Q: The target is the putative ATP-dependent zinc protease domain-containing protein from unclassified Euryarchaeota.

Target sequence: MVSERRQQPARTSIGVIEEVTLRGSKGDIRVLARIDTGAARTSLDTDLAARAGLGPVFDRVRVRAAAAHEPEERDVVDARVVIAGREFDVAVAITDRKDMRYHMIVGMDILRDSGFLVDPSKGNGRENEGKRPRRNP

Starting nanobody: QVQLVESGGGLVRTGGSLRLSCAASGSTSDLRVFKWYRQAPGLQREWIATITRDGTTYYASSVEGRFTGSRENEETVYLYLNNLEPEDTAVYYCEVLVNGGLKRYWGQGTQVTVSS

Here is the predicted structure of the unmutated complex.
Amino acid sequence: MVSERRQQPARTSIGVIEEVTLRGSKGDIRVLARIDTGAARTSLDTDLAARAGLGPVFDRVRVRAAAAHEPEERDVVDARVVIAGREFDVAVAITDRKDMRYHMIVGMDILRDSGFLVDPSKGNGRENEGKRPRRNP
Amino acid sequence: QVQLVESGGGLVRTGGSLRLSCAASGSTSDLRVFKWYRQAPGLQREWIATITRDGTTYYASSVEGRFTGSRENEETVYLYLNNLEPEDTAVYYCEVLVNGGLKRYWGQGTQVTVSS
């Protein structure tokens, strides 16, 4: 006899690269994002945020990039972000990422309470679609 | 740890006004942004207002011109609800963002009911 209370739905597995939908006042924009458990904050390219119509800026935060000697101040906007069919309301830091391989980084601010399982073996095909890596975010 | 208490809800006729309050207590040294939301029965929670650290306010289009937010001090914000309509009936929630948005705290909500 199987108890219904012990039956748990499977958690959604996501890869290290995922297609994300940004929902903004100018419509939906799809972007490939790096899923980064080492990042505390979700980051987004300034031009991408503007094209989605995200804003207004309501805060500034200090963020230390992996290679940076000093923390950088970044503007913060609200974003509605869809990942694997799930929508998240998140305060995202925006900065110039036009020269980075991924214009969006999904951080622990989303991942911690998402219920997602991150599978490092997924997403390799998507990386092969892109240009050479430039550097870590 | 932050606790939020909303108050000021109630029953009001169409065209009436209410003032909602949201008071924070606890570890209140880094309260950056307050937001107001509402949720009607059977509907998804709707963002309606943001009140920034410096007191600047932003509103959803559904309430702009009728609702006014204000920040009295670091721990207390108000939402003035004017020209209320039955579709404004909802539980109104306050949220505060700390640590630059990495932590969020919610109140238990206050009921607003607008009768015809």
């Amino acid at each position: 006899m199987v108890s219904e209370r012990r039956q748990q739905p499977a958690r959604t597995s996501i890869g290290v690269i995922e297609e994300v939908t940004l929902r903004g006042s100018k419509g939906d924009i799809r972007v490939l994002a790096r899923i980064d458990t080492g990042a505390a904050r979700t980051s987004l390219d300034t031009d991408l945020a503007a094209r989605a119509g995200l804003g207004p800026v309501f805060d500034r935060v200090r963020v230390r990039a992996a290679a940076a000697h000093e923390p950088e101040e970044r503007d913060v906007v609200d974003a509605r972000v869809v990942i694997a069919g799930r929508e998240f309301d998140v305060a995202v830091a925006i900065t110039d990422r036009k020269d980075m391989r991924y214009h969006m980084i999904v951080g622990m601010d989303i991942l911690r309470d998402s219920g997602f399982l991150v599978d490092p073996s997924k997403g390799n095909g998507r990386e092969n679609e892109g240009k050479r890596p430039r550097r870590n975010p | 740890q932050v606790q939020l208490v909303e108050s000021g809800g109630g029953l009001v006729r169409t065209g009436g006004s209410l003032r909602l309050s949201c008071a924070a207590s606890g570890s209140t040294s880094d309260l950056r942004v307050f937001k107001w939301y509402r949720q009607a029965p059977g509907l998804q929670r709707e963002w309606i207002a943001t009140i920034t650290r410096d007191g600047t306010t932003y509103y959803a289009s559904s309430v702009e011109g009728r609702f006014t937010g204000s920040r009295e001090n670091e721990e207390t914000v108000y939402l003035y609800l004017n020209n209320l309509e039955p579709e404004d009936t909802a539980v109104y929630y306050c949220e505060v963002l700390v640590n630059g948005g990495l932590k969020r705290y919610w109140g238990q909500g206050t009921q607003v009911t607008v009768s015809s």

A: All structures and outcomes here are computed predictions, untested by experiment.

Q: The first trial is G100I, numbering sequentially along each chain. The backbone of this CDR3 glycine hydrogen-bonds to target R41. What's the mutation likely to do to binding?

A: Likely diminish it greatly, so the starting design remains the incumbent. No reliable pose emerges. A bulky, branched residue may restrict a loop that depends on glycine's flexibility.

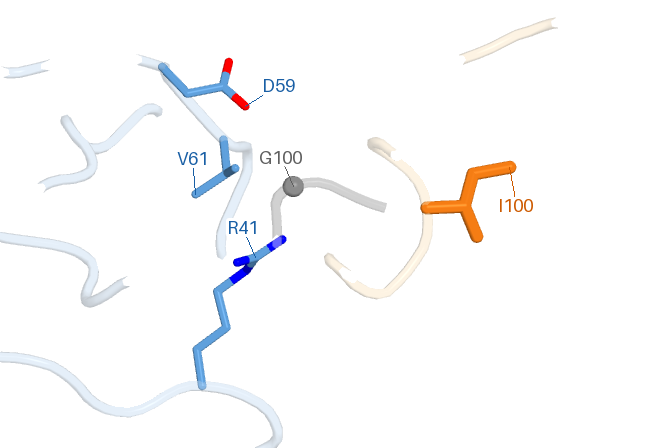
G100I overlaid on the earlier pose, with the old residue gray, the new one orange and target R41, D59 and V61 blue. Throughout, dashed lines are the polar contacts of just the one model drawn; the text goes by what most predictions agree on, which may be fewer bonds.

Q: Does G100K, replacing the same glycine at target R41, make this a weaker binder?

A: Yes, a far weaker one in the prediction, with no dependable placement. Lysine could in principle pair with nearby target D59, but losing glycine's small size or flexibility may matter more.

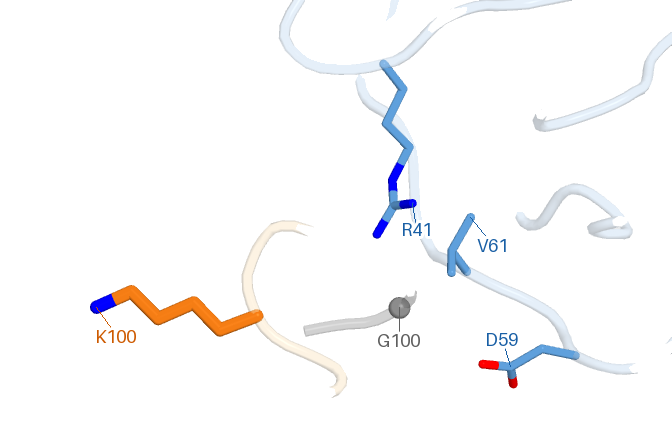
G100K overlaid on the earlier pose, beside target R41, D59 and V61.

Q: In CDR2, T52 rests against target F58 and Y58 against target P56, while R104 in CDR3 grazes target D89, V90 and A91. Is T52S+Y58F+R104E favourable or unfavourable for binding?

A: Strongly unfavourable, as modelled, and the pose is uncertain. Glutamate could be repelled by target D89, and serine offers less packing surface than threonine, but this trial can't separate the effects.

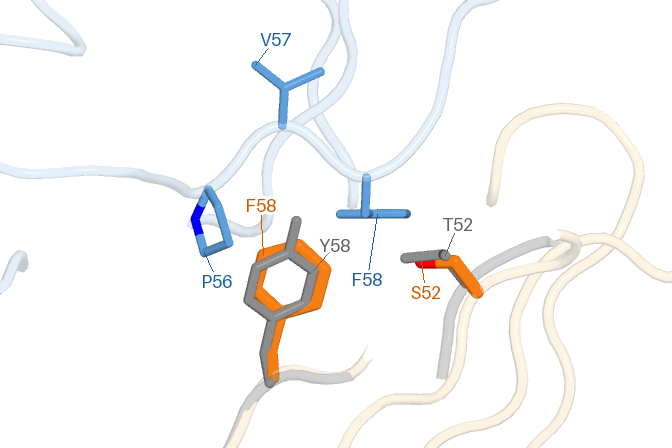
Y58F and T52S overlaid on the earlier pose, with target P56, V57 and F58.

Q: Is binding lost with Y58F alone, which removes the hydroxyl from the ring lying against target P56?

A: No, predicted binding is gained, and this becomes the incumbent. The binder's new F58 packs against both P56 and F58 of the target. A fully nonpolar ring probably suits that hydrophobic patch better. This also points to T52S, R104E or both as the trouble in the previous trial.

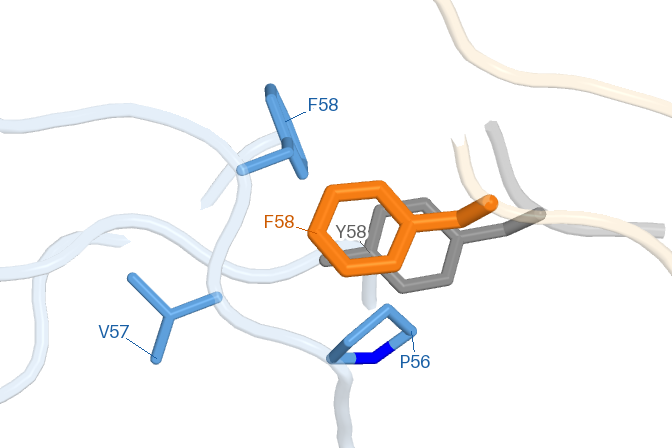
Y58F beside target P56, V57 and F58.

Q: G101 in CDR3 only brushes target R41 and A91. How's binding affected by G101T?

A: Very negatively, according to the prediction, which gives no trustworthy pose. With so little direct contact to lose, glycine may matter here for the loop shape it allows.

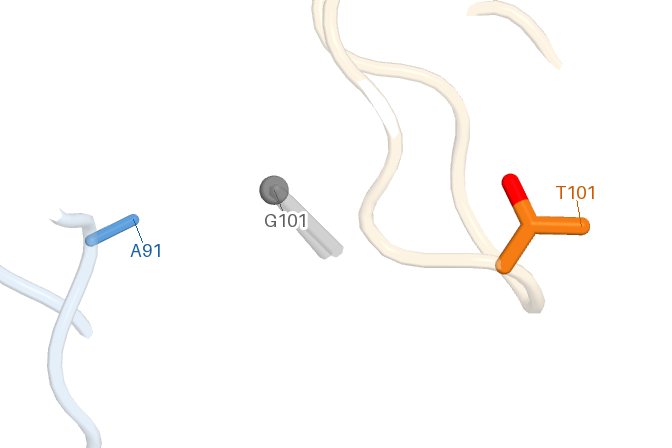
G101T overlaid on the earlier pose, near target A91.

Q: D30 in CDR1 has no lasting contact with the target. If the binder carried D30S, would its binding get stronger?

A: Yes, it is predicted to get stronger, and D30S joins Y58F in the incumbent. Serine makes no consistent contact either, so the contacts don't explain the gain.

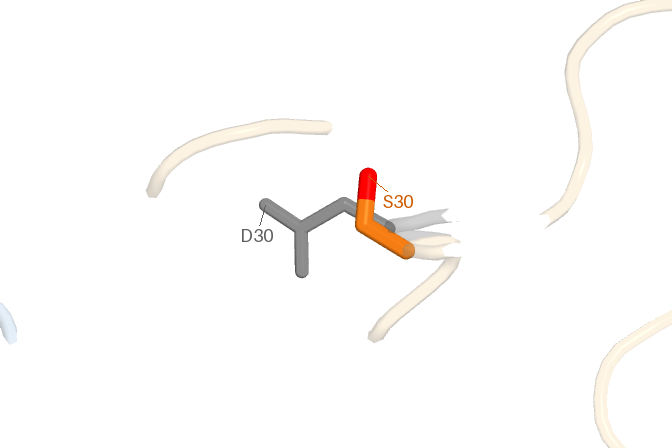
D30S, with no target residue close enough to draw.

Q: In CDR3, N99 hydrogen-bonds to target R41 through backbone and side chain, G101 skims target A91, and L102 lies against R41. What's N99S+G101S+L102V likely to do to binding?

A: Likely diminish it. The pose shifts, leaving S99 without a steady partner. S101 hydrogen-bonds to target D113, while V102 packs against target V90 and I110 and bonds backbone to backbone with target D109. Binder W47 takes over from binder F58 at target P56, and binder R32 comes close to the like-charged target R41. The new contacts apparently don't repay the lost hold on R41.

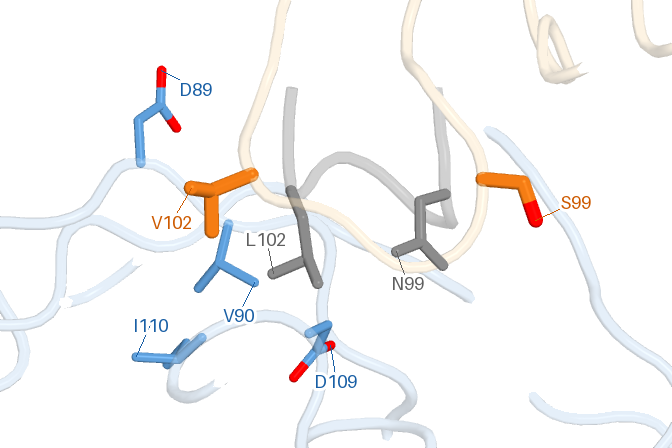
L102V and N99S, with the old binder overlaid on the new pose, near target D89, V90, D109 and I110.

Q: Back on the incumbent, L102 leans on target R41. Does L102Y make it a weaker binder?

A: Yes, a much weaker one, as computed. Yet tyrosine packs against target A40 and R41 and hydrogen-bonds to target R112, so the contacts alone don't account for the drop. The rigid ring may fit less comfortably than leucine.

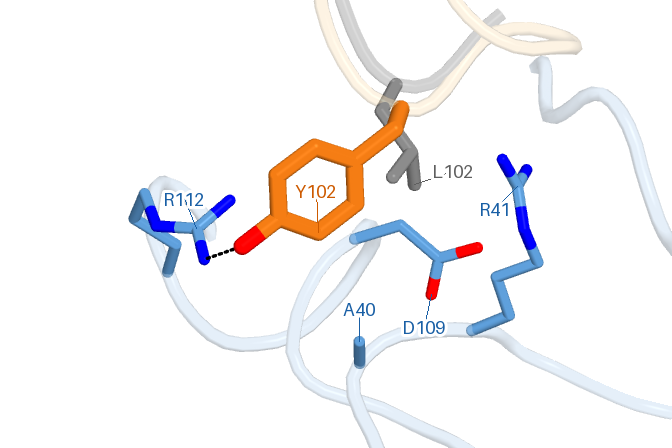
L102Y among target A40, R41, D109 and R112.

Q: R32 in CDR1 now just grazes target D59 and R60. Binder N99 hydrogen-bonds to target R41, and G100 lightly touches target R41, D59, V61, V76 and A91. State whether R32M+N99S+G100A is favourable or unfavourable.

A: Predicted to be highly unfavourable, with no credible pose. Serine may be too short to reach R41, alanine may stiffen the loop, and methionine removes a positive charge near D59. Any of these could contribute.

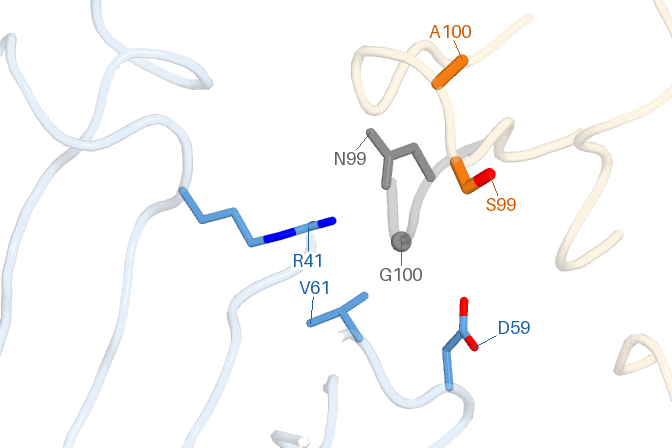
G100A and N99S overlaid on the earlier pose, with target R41, D59 and V61.

Q: Binder T52 sits against target F58, binder F58 against target P56 and F58, and binder L102 against target R41. Is binding lost with T52I+F58Y+L102I?

A: Yes, modelled binding declines sharply. I52 scarcely reaches target F58, Y58 keeps that ring but loses P56, and I102 only brushes target A40, R41 and D109. Packing loosens at each site, suggesting that shape matters as well as hydrophobicity. F58Y undoes an earlier gain, though its share of this loss is unknown.

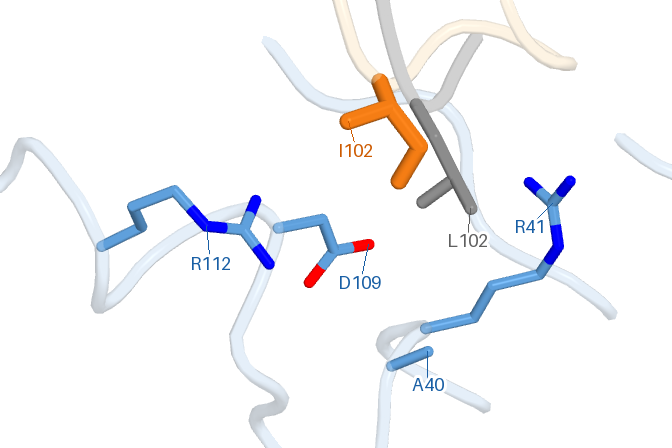
L102I beside target A40, R41, D109 and R112.

Q: In CDR3, G100 sits loosely by target R41 and its surroundings, L102 packs against R41, and R104 skims target D78, D89, V90 and A91. How's binding affected by G100P+L102D+R104Q?

A: Negatively, by a large predicted margin. D102 forms a salt bridge with target R41, but P100 and Q104 have no stable contacts. The pose moves: binder V33 and T52 leave target F58, while binder W47 and T50 engage it, and binder R32 approaches the positive R41. The salt bridge seems a poor exchange for the original fit.

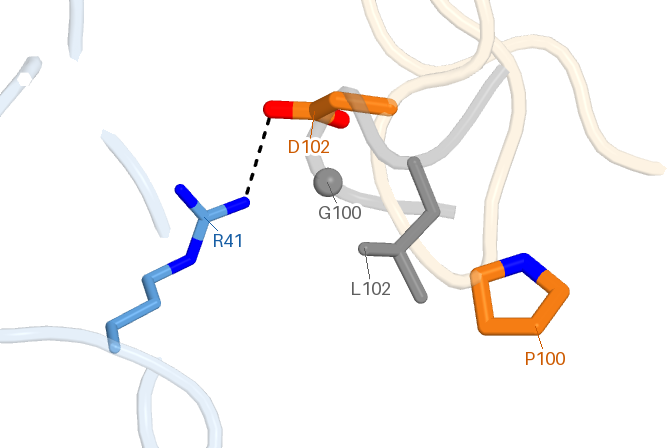
L102D and G100P near target R41, with the old binder overlaid on the new pose.

Q: R104 makes only those glancing contacts with target D78 and D89 to A91. If the binder carried R104G alone, would binding get stronger?

A: No, it is expected to weaken greatly, and no convincing pose remains. Arginine may supply useful positive charge near the target's aspartates, or glycine may loosen the end of CDR3. Light contact need not mean that a residue is dispensable.

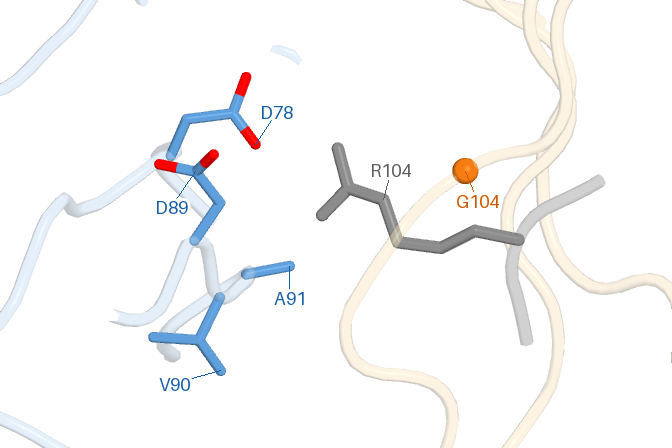
R104G with target D78, D89, V90 and A91.

Q: Binder N99 and L102 hold target R41, and G101 brushes target A91. What's N99H+G101R+L102W likely to do to binding?

A: Likely diminish it severely. The binder can't be placed with confidence. Every replacement is larger, so crowding around R41 is plausible, though no single mutation can be blamed.

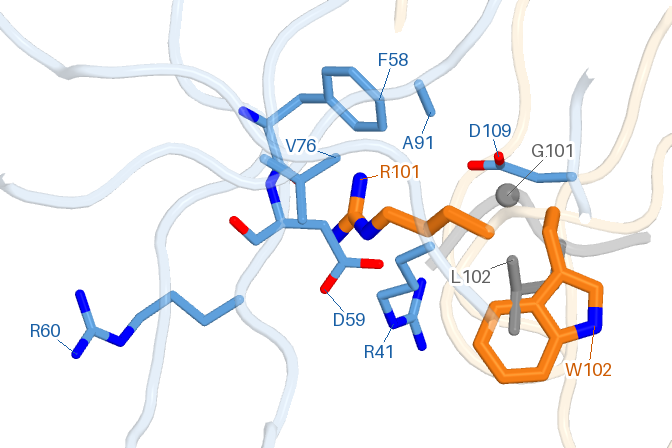
L102W and G101R overlaid on the earlier pose, with target residues including R41, A91 and D109.

Q: V33 in CDR1 nestles against target F58 and D59. Does V33Q make this a weaker binder?

A: Yes, far weaker by prediction, without a settled pose. A compact, nonpolar side chain probably fits beside the target's aromatic ring, where glutamine adds length and an amide that is costly to bury.

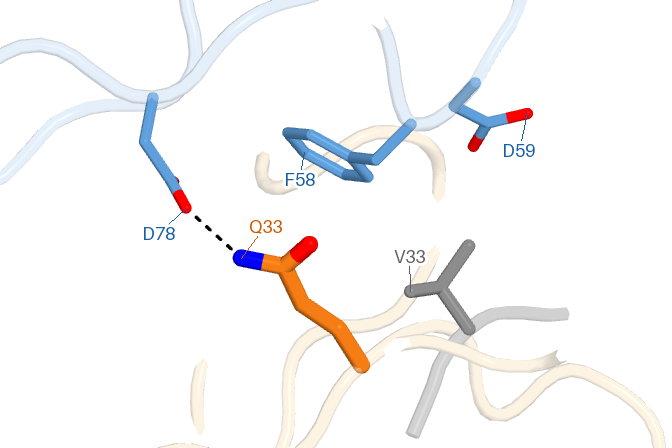
V33Q beside target F58, D59 and D78.

Q: L31 in CDR1, T57 in CDR2 and K103 in CDR3 all lack regular contact with the target. Is L31K+T57V+K103L favourable or unfavourable?

A: Favourable in the prediction, and all three enter the incumbent. None of the new residues makes steady contact, but binder R53 now packs against target D59. An indirect effect on loop positioning is possible, and the credit can't be assigned to one mutation.

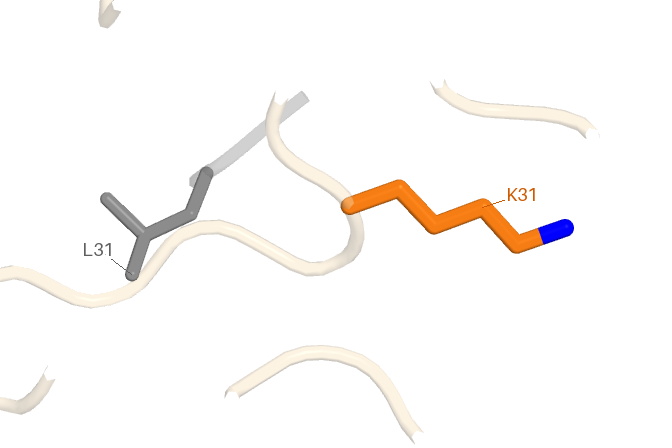
L31K, with the old binder overlaid on the new pose and no target residue near enough to draw.

Q: L97 in CDR3 presses against target F58. Is binding lost with L97Y?

A: Yes, computed binding declines. Tyrosine keeps the F58 contact, reaches target A91 and hydrogen-bonds to target D78. Binder R104 gains a hydrogen bond to the backbone of target D89, but binder L102 loses its packing against target A40. The larger ring may nudge CDR3 out of its preferred fit.

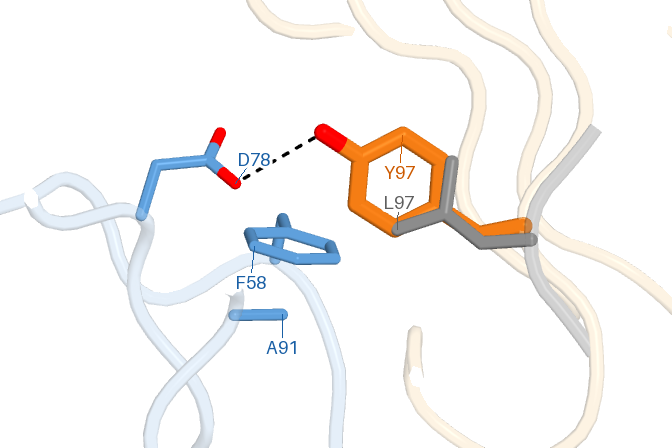
L97Y with target F58, D78 and A91.

Q: In the present incumbent, G100 has a backbone hydrogen bond to target R41. How's binding affected by G100I in this setting?

A: Negatively again, though the predicted loss is smaller than before. I100 keeps the backbone bond and packs against target D59, V61 and V76. However, binder V33 and R53 lose their packing against D59, and binder N99 loses its side-chain bond to R41. Isoleucine can apparently be accommodated, but at the expense of neighbouring contacts.

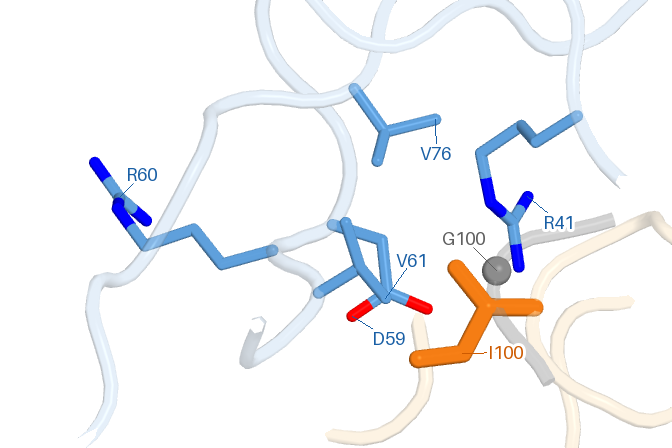
G100I among target R41, D59, R60, V61 and V76.

Q: R53 in CDR2 packs against target D59 and forms a salt bridge with it. If the binder carried R53K, would binding get stronger?

A: No, predicted binding stays about the same, and the incumbent keeps arginine. Lysine retains the salt bridge without the packing, suggesting that positive charge is the more useful feature here.

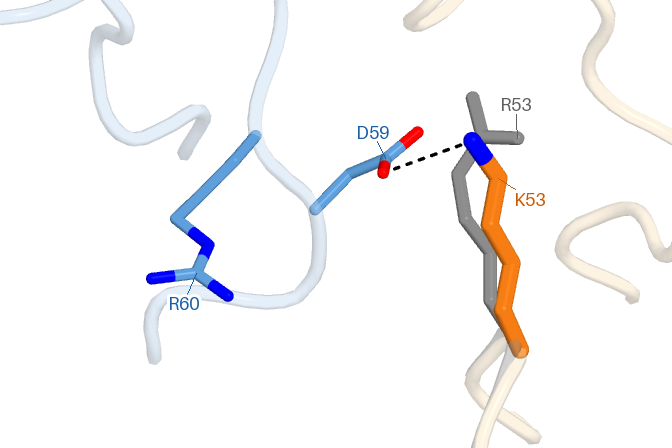
R53K beside target D59 and R60.

Q: Which design comes out best overall?

A: The one carrying D30S+L31K+T57V+Y58F+K103L. It is predicted to bind far better than the starting nanobody, with moderate confidence in the modelled interface.

Its sequence: QVQLVESGGGLVRTGGSLRLSCAASGSTSSKRVFKWYRQAPGLQREWIATITRDGTVFYASSVEGRFTGSRENEETVYLYLNNLEPEDTAVYYCEVLVNGGLLRYWGQGTQVTVSS

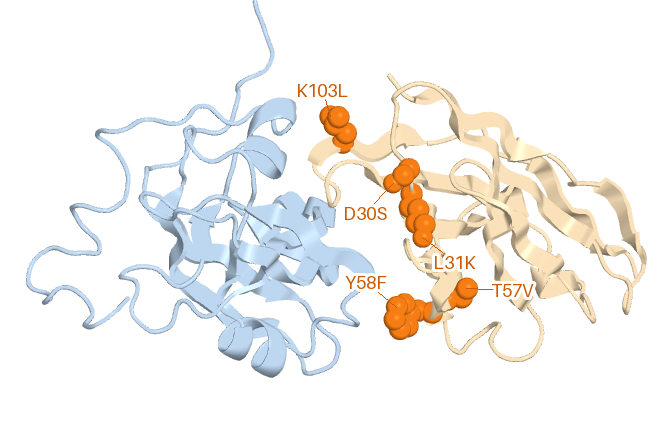
The whole final complex, with the target pale blue, the binder pale orange and the side chains that differ from the start as orange spheres.

Q: What does this target want from a binder?

A: The predictions favour close packing around target F58, supplied by binder V33, K35, T50, T52, F58 and L97. Compact valine is preferred to glutamine at 33, and leucine to tyrosine at 97. At binder position 58, phenylalanine does better than tyrosine and also covers target P56.

They also favour positive charge facing the target's aspartates. Binder K35 pairs with target D78, and either arginine or lysine at 53 pairs with target D59. Binder R104 is worth keeping despite its light contact.

At target R41, the favoured CDR3 retains N99 for hydrogen bonding, glycines at 100 and 101, and L102 against target A40, R41 and D109. The predictions argue against adding bulk to this stretch, even when it brings new contacts. Positions without steady contact deserve attention too, since D30S and the combination L31K+T57V+K103L both improve predicted binding.